# Design review: a nanobody against an ABM domain-containing protein

A glutamate on a strand of the target offers a binder both its acidic side chain and its backbone for hydrogen bonding. Beside it lies a patch of aromatic and aliphatic side chains, bordered by helices that mix leucines with charged residues. The target is an ABM domain-containing protein from Pseudomonadota, and the binder is a nanobody (VHH). All structures and binding effects here are model predictions, and experiments might show otherwise.

Target sequence: MDGREDMSKGAFVVIAEFRVKPDAMDAFLDAARDDARHSVQDEPGCQQFDVVRPETGNNVVFYEVYDDRQAFDDHLKTPHLDRFREAFPALIEEELPVRFLNRQWL

Starting nanobody: EVQLVESGGGLVQPGGSLTLSCAASGSTFIFNLMAWYRQAPGKKRELVAGITAGGNTKYMDSVKGRFTISRDNAKNSVYLQMNSLRAEDTAVYYCTASVTYSYKGPESAYWGQGTLVTVSS

Predicted starting complex, target first:
């Protein structure tokens, strides 16, 4: 119960989604892994960065959890996000709008 | 409701300089991308320069070395220093801000109303 109180405080959640070109999935996931790993390793305010896929199709979803909005703003200035930003546009057909959410509880 | 307000346009002689400014209001977060587009009469809207929250820049070829884009994340503002202006730089300049990571979807960006730059004798 004790850990639920901290996690129920409404961390700042970001959902990004990409439709990846049919033959670019491996390259896209490699670029996404670099961003996700460095986000969790190098950003004190990044709690979680999951790279997930629907059971079918070529979409990839990022489920990102930050301590607060400032932590997400800090993420936007990182070198690992800049590396991902350089790599991915050639690999996708579409980038869906980013969603910002407040976690209500676990 | 995000609003972008451009300023700094006007009439300038060839070889002159202008600084365009754009402030975003109504948002408490930093935008992933901020950019300047321009549209001359009878031409398609084109990306002039863009800048990421981390400071990486992109320029169209015809403005490289003459224009400099910068941003102030604390003020949620973007600037375009335009030097050595030419007649072909005459256009309405638009500020944009986007939460997406790429330049592929200008329809998902917020747009300002535009500021006119006229370069003529």
């Amino acid at each position: 119960m004790d850990g639920r109180e901290d996690m129920s405080k409404g961390a700042f959640v970001v959902i990004a989604e990409f439709r990846v070109k049919p033959d670019a999935m491996d390259a896209f996931l490699d670029a996404a892994r670099d961003d996700a790993r460095h986000s969790v390793q190098d950003e004190p305010g990044c709690q979680q960065f999951d790279v997930v896929r629907p059971e079918t199709g070529n979409n990839v979803v990022f489920y990102e959890v930050y301590d607060d909005r400032q932590a997400f703003d800090d993420h936007l200035k990182t070198p690992h996000l800049d590396r991902f930003r350089e790599a991915f546009p050639a690999l996708i057909e579409e980038e869906l709008p980013v969603r910002f959410l407040n976690r209500q509880w676990l | 409701e995000v609003q972008l307000v451009e300023s700094g346009g006007g009439l300038v002689q060839p070889g002159g300089s202008l600084t365009l400014s754009c402030a975003a209001s109504g948002s408490t977060f930093i935008f992933n991308l901020m950019a300047w587009y321009r549209q001359a009469p009878g031409k398609k809207r084109e990306l002039v320069a863009g800048i990421t929250a981390g400071g990486n820049t992109k320029y169209m070829d015809s403005v490289k070395g003459r224009f400099t884009i910068s941003r102030d994340n604390a003020k949620n503002s973007v600037y375009l220093q335009m030097n050595s202006l030419r007649a072909e730089d005459t256009a309405v300049y638009y500020c944009t801000a986007s939460v997406t990571y790429s330049y592929k979807g200008p329809e998902s960006a917020y747009w300002g109303q535009g500021t006119l730059v006229t370069v003529s004798s």

Numbering runs sequentially along each chain and follows no antibody scheme. The strand glutamate is target E95. In the starting design, binder CDR3 lies against it and reaches target F18, F88 and F100. CDR1 and CDR2 cover the helical part of the site, including target D73, L76, D82 and R85. Each variant is built on and compared with the working design, meaning the best design up to that point.

## G54D

With G54D, predicted binding weakens. Binder G54, in CDR2, only grazes target L76, K77 and D82. The variant cannot be placed reliably on the target, so its new contacts are unknown. An aspartate adds bulk and a negative charge near target D82, and it allows fewer backbone shapes than glycine, any of which could contribute. G54 stays.

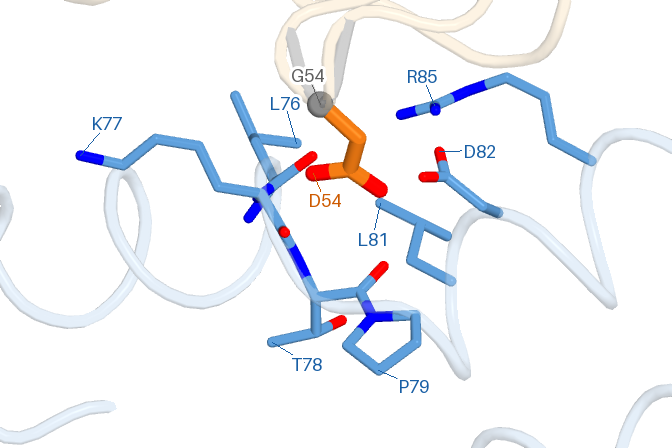
G54D laid onto the earlier design's pose, with the old side chain in gray, the new one in orange and target residues, including L76, K77 and D82, in blue. These views use one predicted model apiece and draw its polar contacts as dashes; a bond that most other predictions lack is treated as absent in the text.

## T52S

With T52S in place, the binder is predicted to bind the target better. Threonine at this CDR2 position rests against target R85. Serine keeps that contact and adds a hydrogen bond to the same arginine. Both side chains carry a hydroxyl, so losing the methyl group probably lets it turn toward its partner. T52S enters the working design.

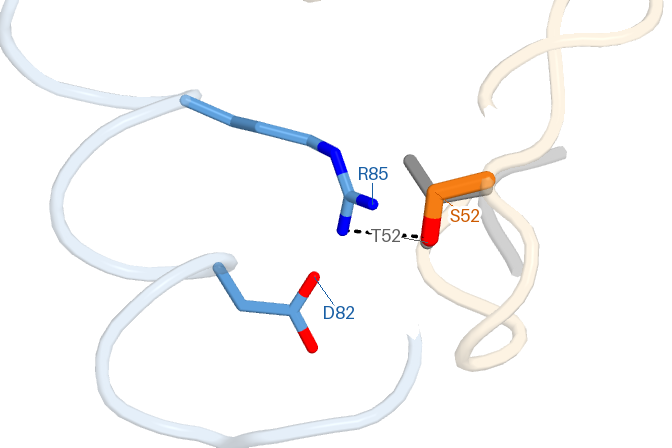
T52S beside target D82 and R85.

## S52T/Y101P

As a variant of the working design, S52T/Y101P is a far weaker binder in the prediction. Beforehand, binder S52 hydrogen-bonds to target R85, while Y101 in CDR3 lies against target F18 and F88 and bonds through its backbone to E95. No dependable structure of the variant complex emerges. Restoring threonine undoes a favorable replacement, and proline lacks both an aromatic ring and a backbone amide hydrogen. Both changes may contribute, and neither is kept.

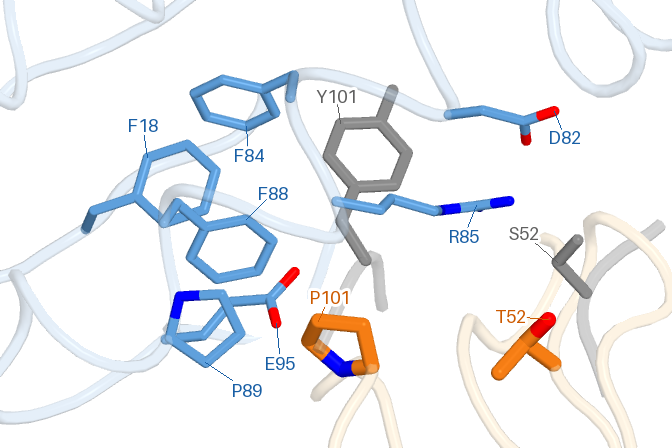
S52T/Y101P with target residues including F18, R85, F88 and E95.

## Y101G

With Y101G, computed binding falls sharply. This replacement removes the ring that meets target F18 and F88 while leaving binder S52 alone. The model finds no convincing bound arrangement, so the explanation is an inference: glycine leaves the hydrophobic patch uncovered and may loosen the stretch of CDR3 that bonds to target E95. Y101 is retained.

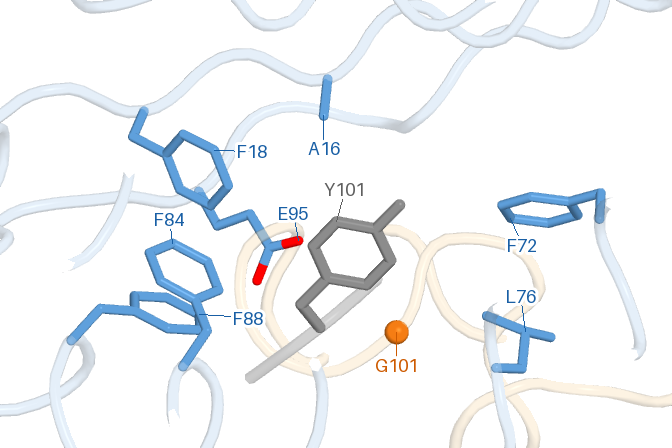
Y101G laid onto the earlier design's pose, near target F18, F72, F88 and E95.

## T100L/K104L

With T100L/K104L in place, the binder is expected to hold the target more tightly. In CDR3, L100 sits against target E95 as the threonine does. The original K104 hydrogen-bonds to the backbone of target P89 and I92, but also brings its positive charge close to target K21. L104 gives up those bonds and makes nonpolar contact with P89 and I92. Elsewhere, binder I30 gains contact with target K77, binder N56 bonds to target E86, and binder Y101 reaches target V98.

Relief of charge repulsion and better hydrophobic packing are both reasonable explanations, though neither leucine is tested alone. Both are carried forward.

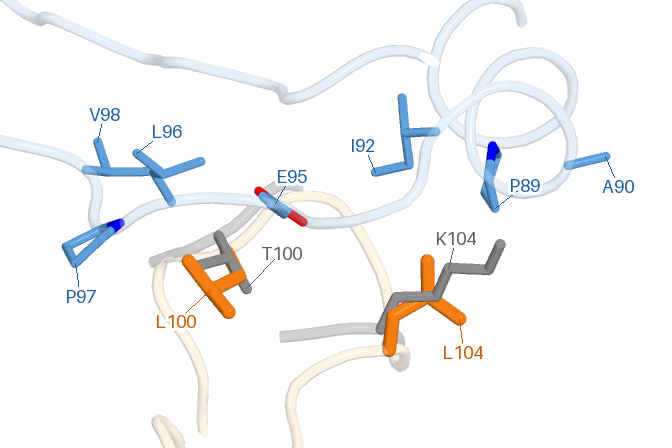
T100L/K104L with target residues including P89, I92, E95 and V98.

## I30V/F31S

Relative to the working design, I30V/F31S is a much weaker predicted binder. In CDR1, I30 spans target D73, L76 and K77, and the shorter valine no longer reaches K77. Binder position 31 only brushes target L76, whether it is phenylalanine or serine. Binder L100 also picks up contact with target P97.

These small shifts do not fully explain so large a loss. F31 might support the shape of its own loop, but the pair leaves that unresolved. Both replacements are dropped.

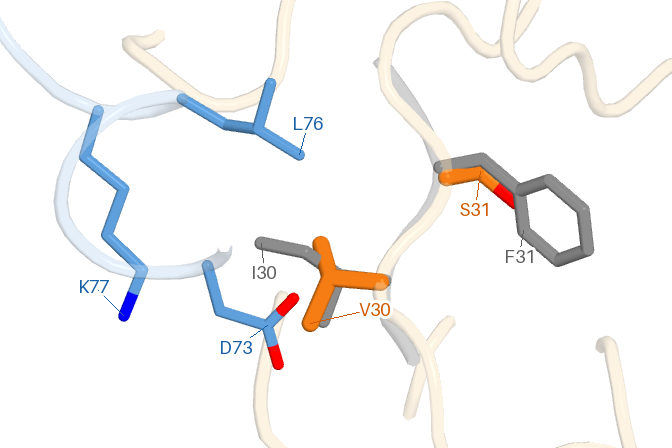
I30V/F31S beside target D73, L76 and K77.

## L33W/G54P

With L33W/G54P, modelled binding weakens greatly. Binder L33 in CDR1 has only marginal contact with target R85, and G54 skims target L76, K77, D82 and R85. The variant's position on the target is uncertain. Tryptophan may need more room than is available, while proline may force CDR2 out of a shape that glycine permits. The working design is unchanged.

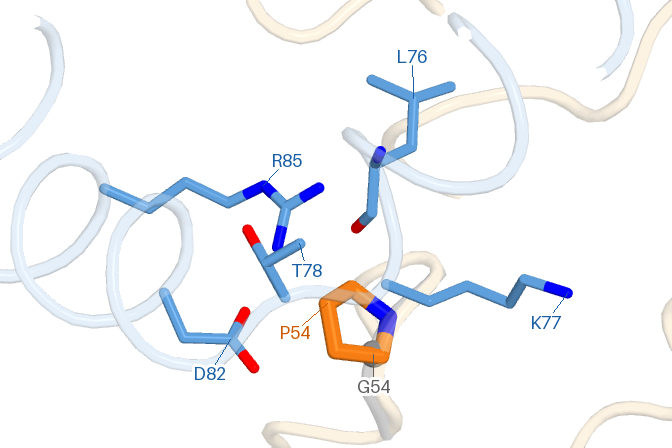
G54P laid onto the earlier design's pose, near target L76, K77, D82 and R85.

## T28E/G105R

With T28E/G105R in place, the binder is predicted to bind far better. Position 28 in CDR1 makes no lasting target contact as either threonine or glutamate. G105 in CDR3 also makes none, but R105 hydrogen-bonds to the backbone of target E95. Binder L100 gains packing against target P97 and V98, while binder Y101 loses its packing against E95 and keeps its backbone bond there.

Arginine's length and hydrogen-bond donors suit an exposed backbone carbonyl, and its charge may suit the acidic surroundings of target E94 and E95. The contacts point toward R105, although an indirect contribution from E28 cannot be excluded. Both join the working design.

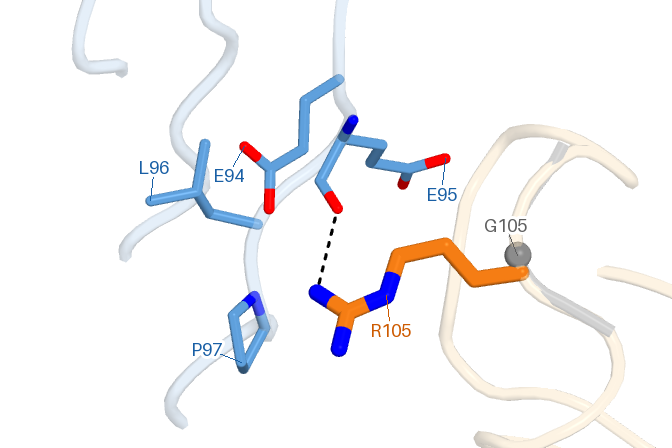
G105R beside target E94, E95, L96 and P97.

## N56R/R105G

As a variant of the working design, N56R/R105G is computed to be a far weaker binder. In CDR2, R56 keeps the asparagine's contact with target D82 but loses its hydrogen bond to E86. Returning binder position 105 to glycine removes its bond to the target E95 backbone. Binder I30 also loses a backbone bond to target D73, and binder L100 loses contact with target V98. The losses span all three loops and cannot be assigned to one replacement from this pair. Neither is adopted.

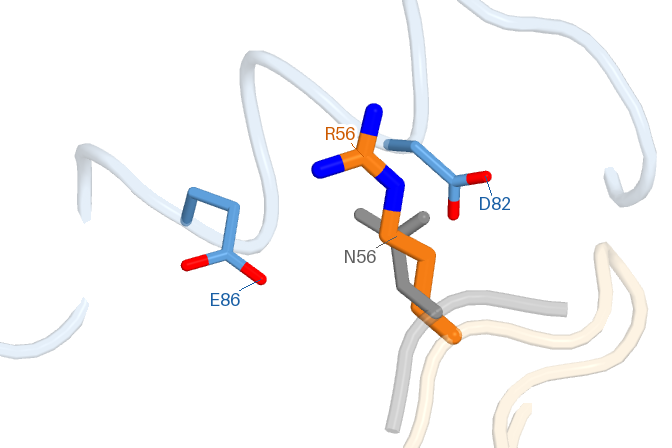
N56R beside target D82 and E86.

## N56R/Y101F

With N56R/Y101F, predicted binding holds about steady. Here binder R56 stays against target D82 and forms a salt bridge with E86 in place of the asparagine's hydrogen bond. Binder F101 reproduces the tyrosine's current contacts, packing with target L81, F88 and V98 and bonding through its backbone to E95.

The ring at 101 therefore seems to matter more than its hydroxyl. The result also makes R105G the likelier source of the previous loss, although the two replacements here could offset each other. The working design keeps N56 and Y101.

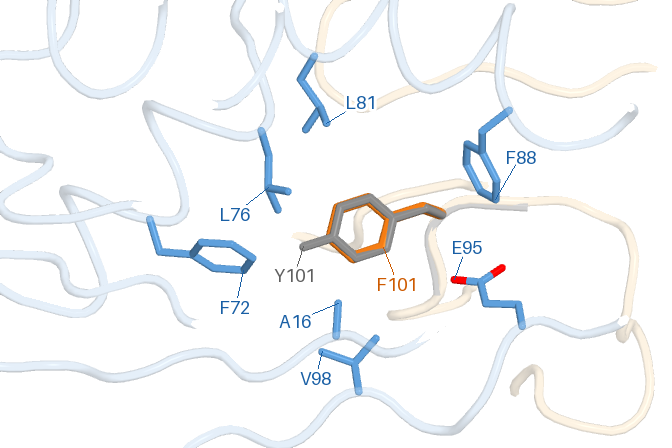
Y101F among target residues including L81, F88, E95 and V98.

## V99I

With V99I in place, the binder is expected to bind about as well as before. Valine at this CDR3 position leans on target F100, and isoleucine touches both F100 and V98 of the target. The hydrophobic surface appears to accept the extra carbon, but the added contact brings no clear advantage. Binder V99 stays.

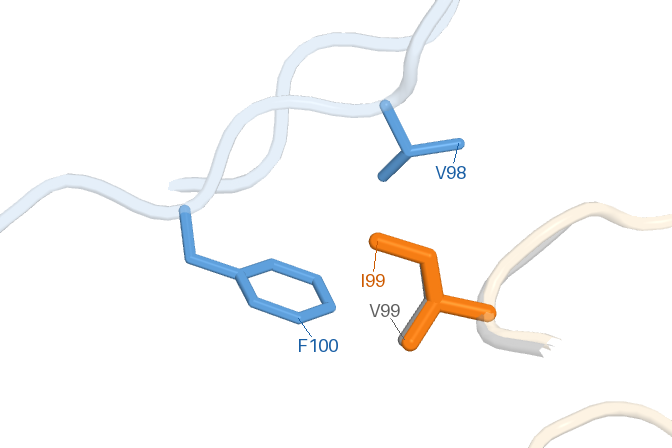
V99I beside target V98 and F100.

## S102A

Compared with the working design, S102A is a much weaker binder in the model. S102 in CDR3 contacts target F88 and P89 and bonds to E95 through both its backbone and its side chain. Alanine keeps the backbone bond and the F88 contact, but loses the side-chain bond and P89.

Other contacts shift too. Binder I30 leaves target L76 and K77, and binder S52 loses its bond to target R85. New contacts from binder L33 to target R85 and from binder Y101 to target E64 do not compensate. Since only a hydroxyl is removed, its bond to E95 probably helps seat the wider interface. S102 is retained.

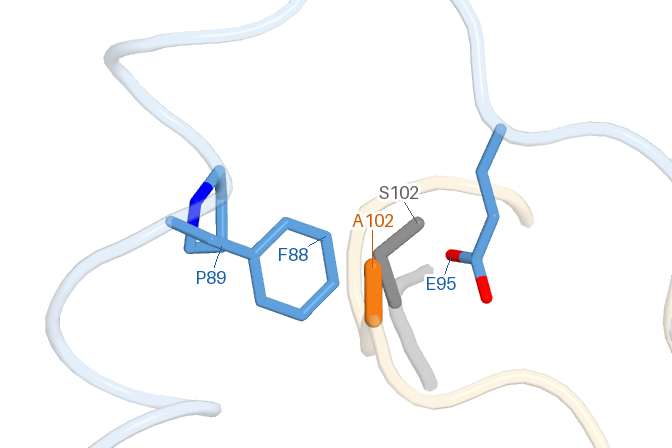
S102A beside target F88, P89 and E95.

## S102W/L104F

With S102W/L104F, computed binding drops steeply. Binder W102 reaches target F18, F72, L76 and F88 and keeps the backbone bond to E95, but lacks the serine's side-chain bond. Binder L104 rests on target I92, whereas F104 finds no consistent partner. Although binder Y101 regains packing against E95, the bonds from binder I30 to target D73 and from binder S52 to target R85 disappear, as does binder L100's contact with target P97.

Fitting the large indole into the hydrophobic patch may displace the rest of the binder, though L104F could share responsibility. Neither is kept.

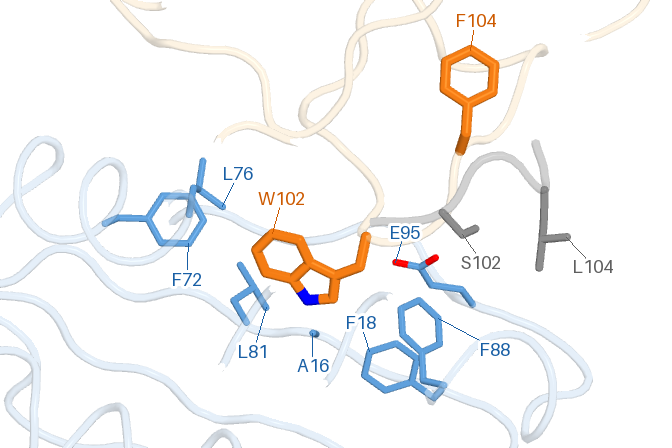
S102W/L104F with the old binder laid onto the new pose, near target F18, F72, L76, F88 and E95.

## N32D/S102R

With N32D/S102R in place, the binder is predicted to bind far worse. Binder N32 in CDR1 touches target L76 and hydrogen-bonds to R85, while binder S102 bonds to target E95. Each replacement seems to offer that polar partner a complementary charge, yet the complex cannot be modelled with confidence. Arginine may be too long for the serine's space, and aspartate may be costly to bury beside target L76. Both are set aside.

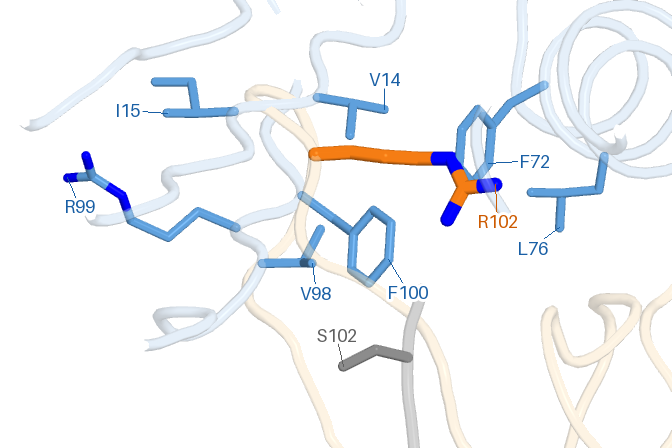
S102R laid onto the earlier design's pose, near target V14, F72, L76, V98 and F100.

## S52T/R105G

As a variant of the working design, S52T/R105G is a far weaker predicted binder. Binder S52 now hydrogen-bonds to target D82 as well as R85, whereas threonine merely rests against R85. Glycine at binder position 105 again loses the bond to the target E95 backbone. Binder N56 switches its bond from target E86 to D82, binder Y101 trades target V98 for F18, and binder I30 loses its backbone bond to target D73. The result agrees with the earlier variants at both positions, and S52 and R105 remain.

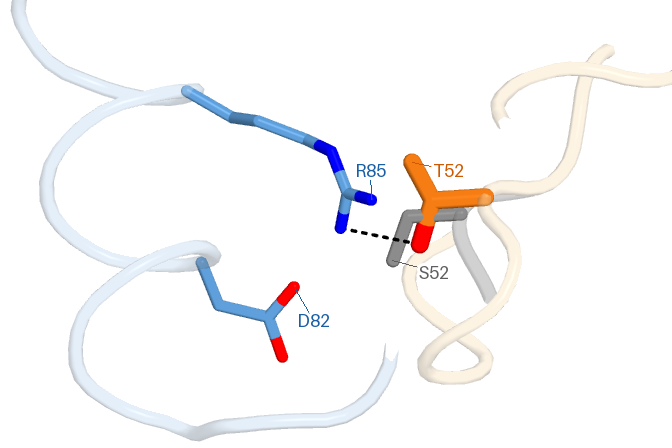
S52T beside target D82 and R85.

## A53D

With A53D, modelled binding weakens severely. The methyl group of binder A53, in CDR2, sits against target L76. There is no trustworthy placement for the variant, but a carboxylate here would probably have to shed water against a leucine that offers no hydrogen bond in return. A53 stays.

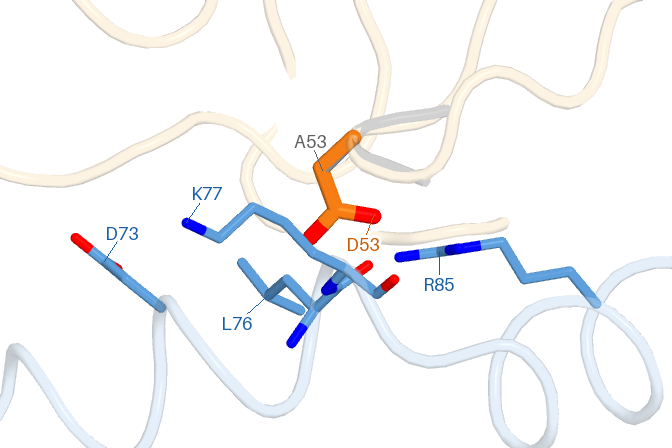
A53D laid onto the earlier design's pose, near target D73, L76, K77 and R85.

## A53D/V99W

With A53D/V99W in place, the binder is expected to bind much more weakly. The replacements alter the contacts of binder A53 with target L76 and binder V99 with target F100, and the new binding geometry is unresolved. A53D alone already produces a large predicted loss, so this variant says little about whether tryptophan fits at 99. Neither is carried forward.

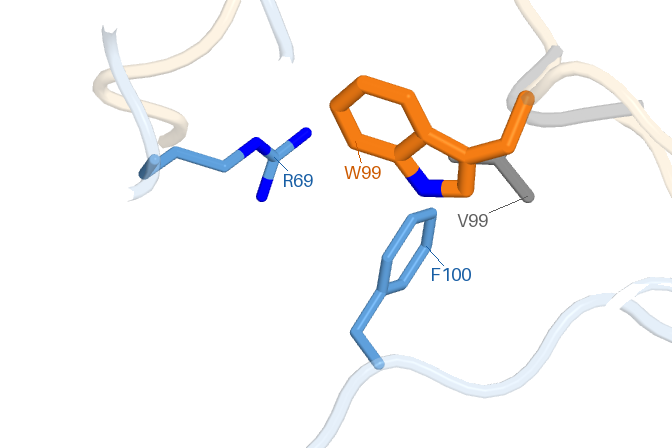
V99W laid onto the earlier design's pose, near target R69 and F100.

## The final design and what the target wants

The best design overall is the working design reached with T28E/G105R. It carries T28E/T52S/T100L/K104L/G105R relative to the start, is predicted to bind far better than the start, and has a confidently modelled interface.

Final nanobody: EVQLVESGGGLVQPGGSLTLSCAASGSEFIFNLMAWYRQAPGKKRELVAGISAGGNTKYMDSVKGRFTISRDNAKNSVYLQMNSLRAEDTAVYYCTASVLYSYLRPESAYWGQGTLVTVSS

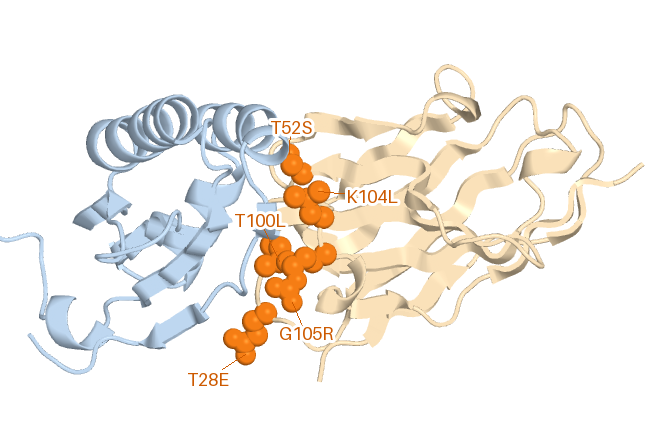
The whole final complex, with the target in pale blue, the binder in pale orange and the side chains that differ from the start as orange spheres.

The predictions favor a CDR3 that hydrogen-bonds to target E95 while covering the nonpolar surface around it. Binder position 102 is best served by serine, whose small side chain bonds to the glutamate. Position 101 calls for an aromatic ring against target L81, F88 and V98, with tyrosine and phenylalanine both appearing suitable. Leucines at binder 100 and 104, favored as a pair, cover target P97, V98 and I92, and either valine or isoleucine at 99 suits target F100. Binder R105, favored together with E28, adds a bond to the E95 backbone.

On the helical side, the predictions favor compact CDR2 residues: serine at 52 for target D82 and R85, alanine at 53 against target L76, and glycine at 54. Binder N56 supplies a polar partner for target E86, a role arginine can fill in some settings. In CDR1, I30 and N32 flank target L76 and are best kept along with F31, though the evidence comes only from paired replacements. Binder F29 contacts target R69 and is untested.

The predictions argue against aspartate at binder 53 or 54, against removing the ring at 101 or the hydroxyl at 102, and, from paired replacements, against bulky residues at 102 or glycine at 105. They favor added hydrophobic contact where it leaves the hydrogen bonds to target E95 and R85 intact.